A surface that mixes aromatic rings with hydroxyls, histidines and positive charges poses a double problem: a binder must cover the nonpolar parts while replacing the water it strips from the polar ones. The target here, a YdhG-like domain-containing protein, presented such a surface.

Target sequence: MSEKPTSIDDYLAPLAPEVRAELERIRALVTGLVPEVEESISYGMPTLSYRGRALVYFTASKKHMSFYPSSWAIEELGDRLADYPTTQHAIRFTLENPLPDDLIEDLVRAHRRDIDADRR

Starting 67-residue minibinder: MEEELKRLSEIFLILYRRAYRVVEEKGPNSDEELTYIEFLKDLVEDNPTVEQAIKLIEFLIKIIKEQ

Co-folded model of the target and the binder:
Amino acid sequence: MSEKPTSIDDYLAPLAPEVRAELERIRALVTGLVPEVEESISYGMPTLSYRGRALVYFTASKKHMSFYPSSWAIEELGDRLADYPTTQHAIRFTLENPLPDDLIEDLVRAHRRDIDADRR
Amino acid sequence: MEEELKRLSEIFLILYRRAYRVVEEKGPNSDEELTYIEFLKDLVEDNPTVEQAIKLIEFLIKIIKEQ
């Protein structure tokens, strides 16, 4: 196996099963909502791209997972992020405090809208 | 090794703040690059090897120098 993942499958394979399942849930939600996304690894991060732009990134660290839906989506939905450690670009979550489906979908819709509007 | 890694992490954080400001000042096309910088911070917090920490620092230096 390669030490550096070249696909999302390769990135997810060595993860603990529960963490892998959680990131697979997010992958499926986003792909289901935006079927046009293309999968890649960008900057070492699992990436789902839409119209040539990174729609979301998601990653696993030793103590948490991170979801990167854009600074614009985080700003727009900030009222709903109070229970998650959040920076300008990252939302941290865990198996014990996961991001619910509807929040993930709304974050994705917000960023997709900005991409469709050619926001920079 | 633990002491060296601690010192490298401190250097990383100094450079992280500078790199973040440099990229932020580039303007509207900075969102993906700022995301990358925030990801590097997760990596340094995730107990890297000394070699990995040096590489993370090198990425930040490259970002700072590309202005």

All structures and outcomes were computed, and none was measured in a laboratory. The binder laid its second helix across the target's strands and neighboring loops, and each mutant was built on the current lead, the best design up to that point. Residues belong to the binder unless assigned to the target.

## Mutant 1: positions 24 and 38

Between the starting design and a mutant with threonine in place of Glu24 and valine in place of Glu38, the starting design was by far the better predicted binder. Glu24 had only grazed target Gln88, whereas Glu38 had hydrogen-bonded to target Thr87 and His89. The mutant could not be placed reliably, perhaps because valine cannot supply those bonds.

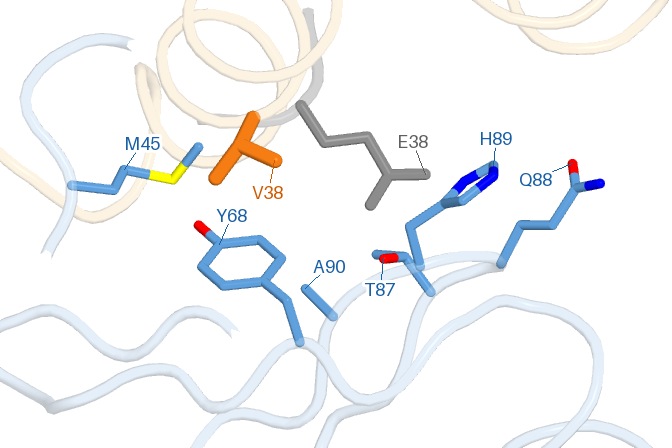
Valine (orange) in place of Glu38 (gray), overlaid on the earlier pose near target Thr87 and His89 (blue). These views use one predicted model apiece and draw its polar contacts as dashes; a bond that most other predictions lack is treated as absent in the text.

## Mutant 2: position 42

Given phenylalanine in place of Asp42, the mutant was expected to fall far short of the current lead. The ring rested against target Ser66, Tyr68, Ala90 and Arg92, apparently poor compensation for aspartate's hydrogen bonds to target His64, Ser66 and Tyr68 and its salt bridge to target Arg92.

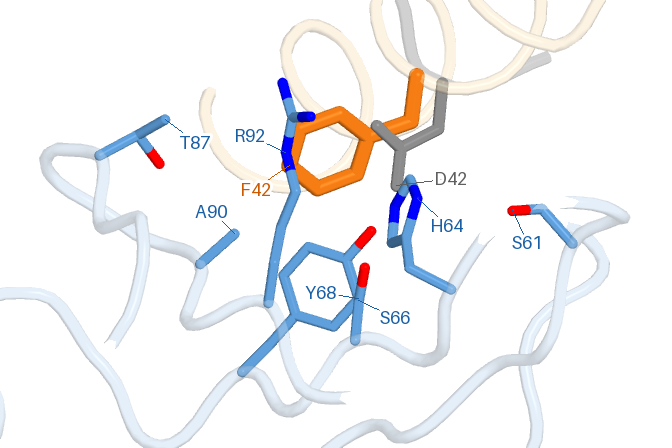
Phenylalanine in place of Asp42, near target Ser66, Tyr68 and Arg92.

## Mutant 3: position 39

When tyrosine was introduced in place of Phe39, predicted binding improved, and this mutant became the current lead. The ring, midway along the second helix, kept target Met45 and Thr59 as neighbors but left target Gly44. No new hydrogen bond explained the gain.

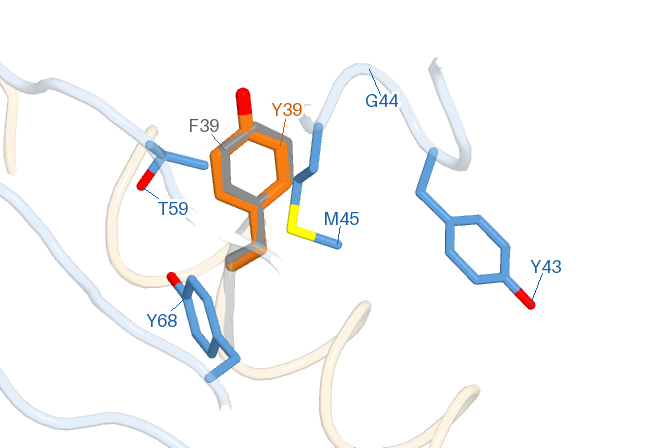
Tyrosine in place of Phe39, near target Met45 and Thr59.

## Mutant 4: positions 38 and 45

Aspartate in place of Glu38 and histidine in place of Glu45 rendered the modelled binder much less sticky. The shorter acid still hydrogen-bonded to target Thr87 but no longer to target His89, and position 45 lost its salt bridge to target Arg92. Either loss could have mattered.

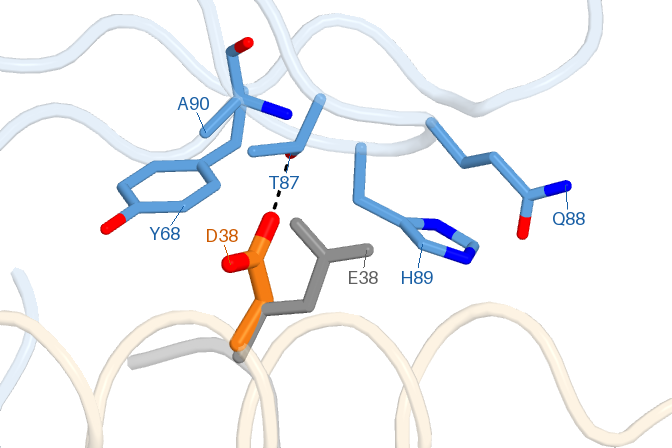
Aspartate in place of Glu38, near target Thr87 and His89.

## Mutant 5: positions 38 and 46

Against a mutant with serine in place of Glu38 and glutamine in place of Asp46, the current lead was much the better predicted binder. No dependable pose emerged. Serine probably lacked glutamate's reach, and glutamine may have disturbed the loop where Asp46 had met target Ser61 and Lys62.

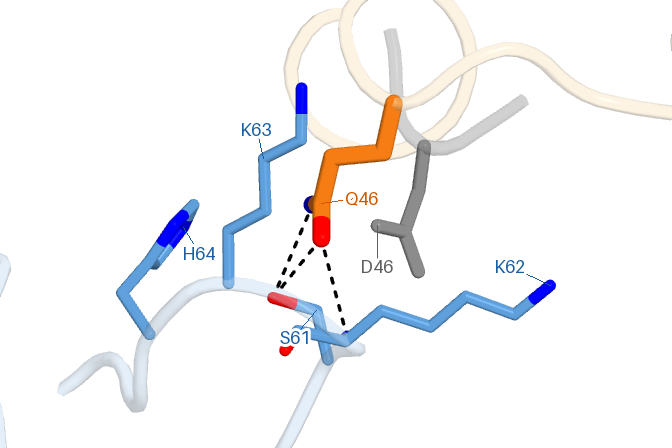
Glutamine in place of Asp46, near target Ser61 and Lys62.

## Mutant 6: positions 32 and 36

With isoleucine in place of both Glu32 and Tyr36, the mutant was expected to trail the current lead badly. Position 36 still touched target Tyr43, but nonpolar Ile32 could not reproduce glutamate's hydrogen bond to the backbone of target Ala54.

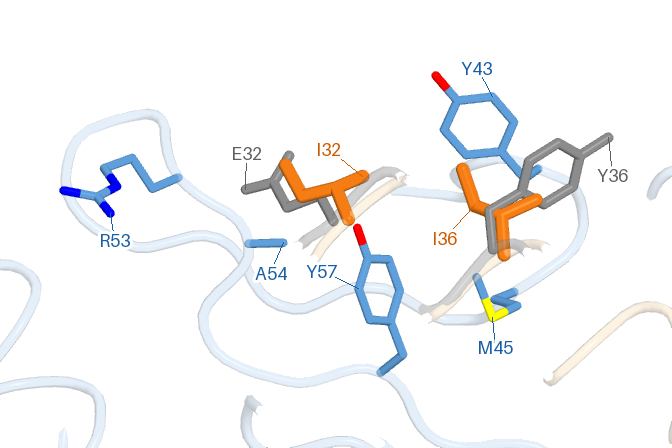
Isoleucine in place of Glu32 and Tyr36, near target Tyr43 and Ala54.

## Mutant 7: positions 16 and 52

When phenylalanine stood in place of Tyr16 and glutamate in place of Gln52, predicted binding declined. Neither position, on the first and third helices respectively, steadily touched the target before or after, so the cause remained unclear.

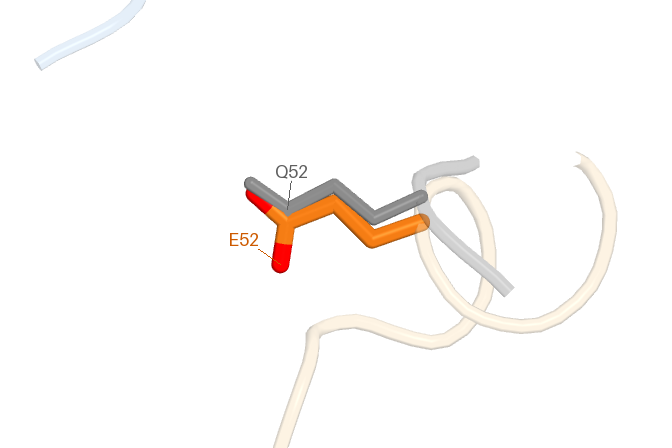
Glutamate in place of Gln52, with no target residue nearby.

## Mutant 8: positions 36 and 55

Glutamate in place of both Tyr36 and Lys55 sharply reduced the binder's predicted stickiness. Glu36 still lay against target Tyr43, though an acid may suit that ring less than another ring does. Position 55, formerly without steady contact, only brushed target Met1.

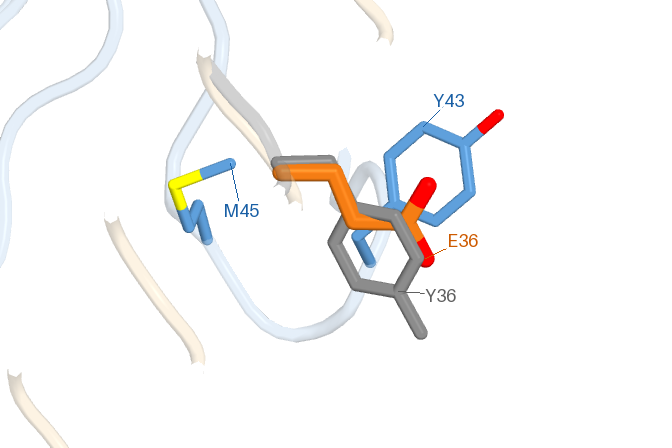
Glutamate in place of Tyr36, near target Tyr43 and Met45.

## Mutant 9: positions 20 and 47

Between the current lead and a mutant with tryptophan in place of Tyr20 and glutamate in place of Asn47, the mutant was the better predicted binder and was carried forward. On the first helix, position 20 traded hydrogen bonds with target Gln88 and His89 for packing against that histidine. Glu47 kept a backbone hydrogen bond to target Lys62 and added a salt bridge to target Lys63. Either mutation could have helped.

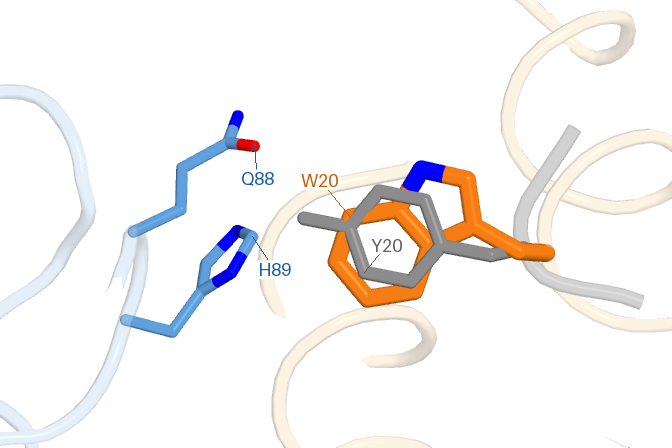
Tryptophan in place of Tyr20, near target Gln88 and His89.

## Mutant 10: positions 29 and 31

Given tyrosine in place of Asn29 and histidine in place of Asp31, binding was expected to fall far below the current lead's. Asn29 had hydrogen-bonded to target Arg120, and Asp31 to target Ser71 and His89. The mutant's position was uncertain, possibly because the rings fitted these polar sites poorly.

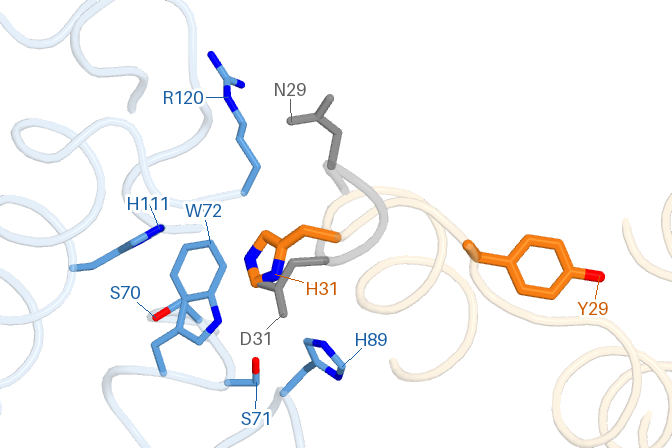
Tyrosine in place of Asn29 and histidine in place of Asp31, near target Ser71, His89 and Arg120.

## Mutant 11: positions 29, 31 and 34

With alanine in place of Asn29, leucine in place of Asp31 and asparagine in place of Leu34, predicted binding dropped steeply. No reliable complex emerged. The mutations removed the hydrogen-bonding groups at 29 and 31, along with the leucine that had leaned on target His89.

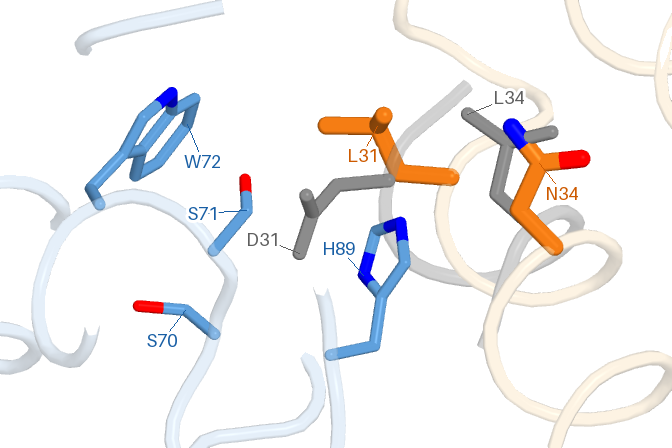
Leucine in place of Asp31 and asparagine in place of Leu34, near target Ser71 and His89.

## Mutant 12: positions 30, 31 and 42

Glycine in place of Ser30 and glutamate in place of both Asp31 and Asp42 made the modelled binder stickier, and all three were kept. Position 30 still lacked steady contact. Glu31 preserved aspartate's contacts and also touched target Ser70. Glu42 retained target His64 while exchanging target Ser61 and Arg92 for hydrogen bonds to target Ser66 and Tyr68. The longer acids may have reached their partners more comfortably, but no mutation was tested alone.

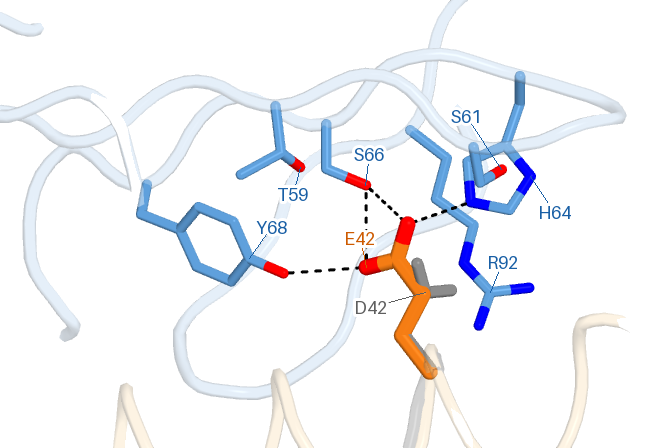
Glutamate in place of Asp42, near target His64, Ser66 and Tyr68.

## Mutant 13: positions 31, 33 and 47

Against isoleucine in place of Glu31, methionine in place of Glu33 and glutamine in place of Glu47, the current lead was predicted to bind far better. Met33 settled against target Tyr43, apparently too little to offset losing Glu31's hydrogen bonds and Glu47's salt bridge.

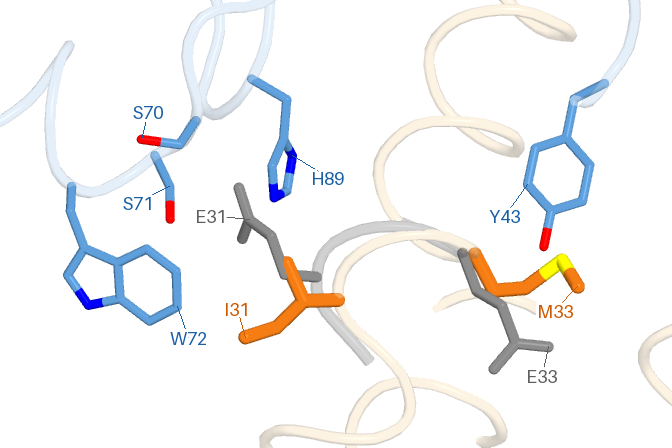
Isoleucine in place of Glu31 and methionine in place of Glu33, near target Tyr43 and Trp72.

## Mutant 14: positions 20 and 47

Given tyrosine in place of Trp20 and aspartate in place of Glu47, the mutant was expected to lag far behind the current lead. Tyr20 hydrogen-bonded to target Gln88 instead of covering target His89. The salt bridge moved from target Lys63 to target Lys62, which lost its hydrogen bonds to the binder's loop.

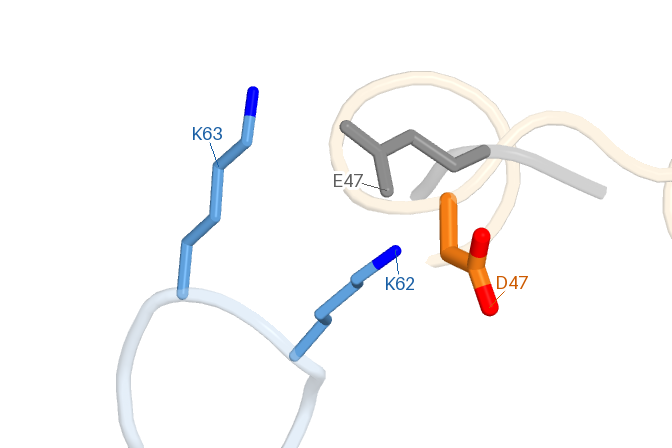
Aspartate in place of Glu47, near target Lys62 and Lys63.

## Mutant 15: positions 20 and 34

When threonine stood in place of Trp20 and isoleucine in place of Leu34, computed binding declined greatly. Ile34 still met target His89, but Thr20 was probably too small to reach it. Hydrogen bonds from Glu32 and Asp46 also disappeared.

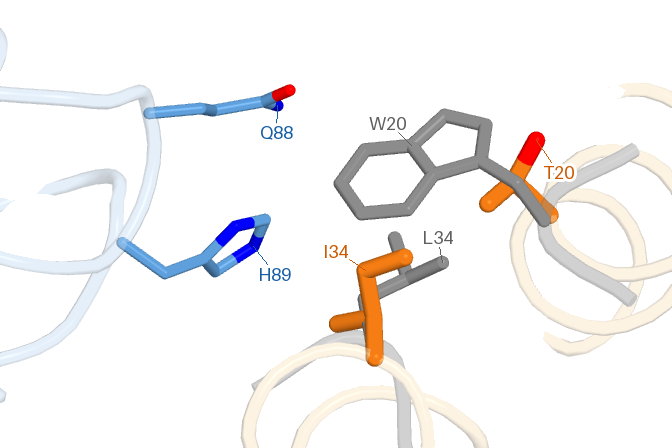
Threonine in place of Trp20 and isoleucine in place of Leu34, near target Gln88 and His89.

## Mutant 16: position 47

Aspartate in place of Glu47, alone, left the modelled binder less sticky. The shorter acid again paired with target Lys62 rather than target Lys63, and backbone hydrogen bonds from positions 46 and 47 were lost. The milder decline than in mutant 14 suggested that Trp20 also contributed.

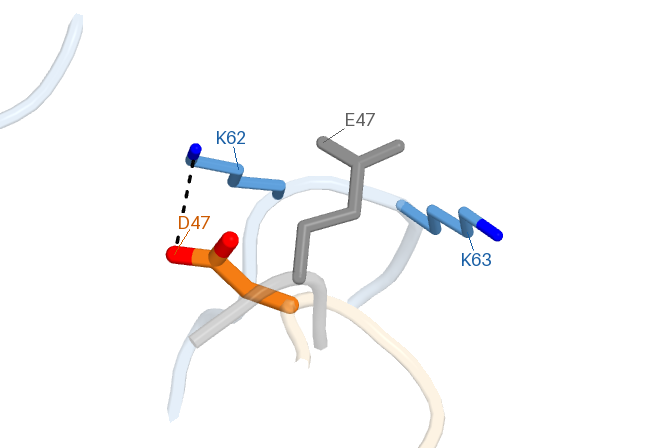
Aspartate in place of Glu47, beside target Lys62 and Lys63.

## Mutant 17: position 31

Between the current lead and a mutant with lysine in place of Glu31, the lead was the better predicted binder. Lysine still lay against target Trp72 but lost the hydrogen bonds to target Ser71 and His89, suggesting that this spot wanted an acceptor.

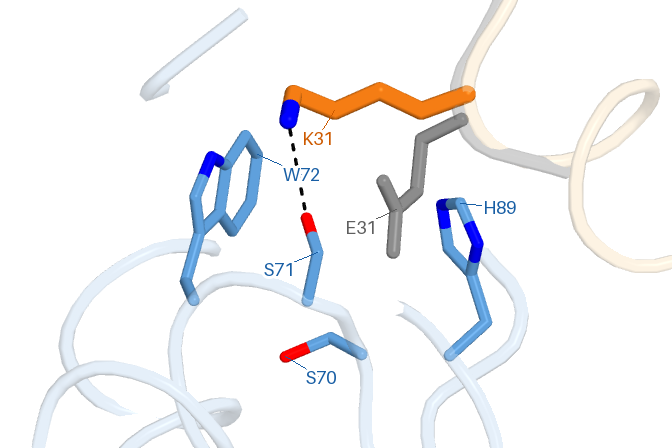
Lysine in place of Glu31, near target Ser71, Trp72 and His89.

## Mutant 18: positions 32, 52 and 56

Given lysine in place of Glu32, methionine in place of Gln52 and phenylalanine in place of Leu56, the mutant was expected to fall far short of the current lead. Lys32 gave up the backbone of target Ala54 for contact with target Tyr43. The third-helix mutations made no steady contact, though indirect effects remained possible.

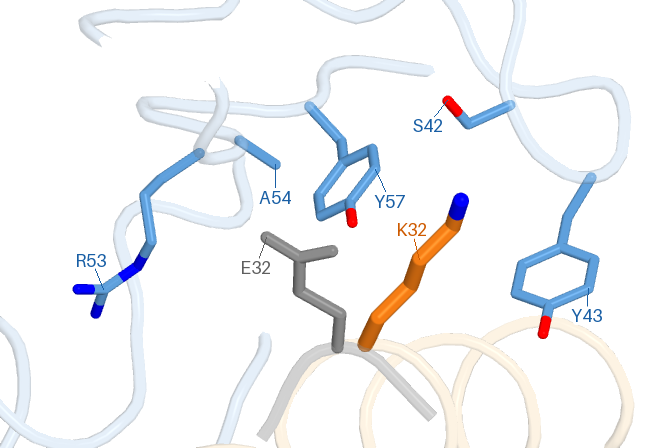
Lysine in place of Glu32, near target Tyr43 and Ala54.

## What the predictions favored

Mutant 12 was the best design overall, predicted to bind far better than the start. It carried Trp20, Gly30, Glu31, Tyr39, Glu42 and Glu47.

Final sequence: MEEELKRLSEIFLILYRRAWRVVEEKGPNGEEELTYIEYLKELVEDEPTVEQAIKLIEFLIKIIKEQ

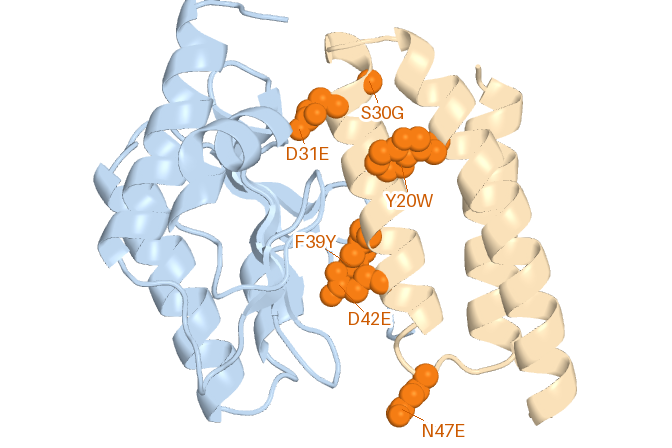
The final complex, with the target pale blue, the binder pale orange and mutated side chains as orange spheres.

The predictions favored acids with sufficient reach along the second helix: Glu31 for target Ser71 and His89, Glu32 for the backbone of target Ala54, Glu38 for target Thr87 and His89, and Glu42 for target His64, Ser66 and Tyr68. Glu45 and Glu47 added salt bridges to target Arg92 and Lys63, while the loop at Asp46 held target Lys62.

Around these, they favored Trp20 and Leu34 against target His89, Tyr36 against target Tyr43, and Tyr39 over target Met45 and Thr59. Shortening the interface acids, or exchanging them for nonpolar or positive side chains, was disfavored, although only positions 31, 39, 42 and 47 were tested by single mutations.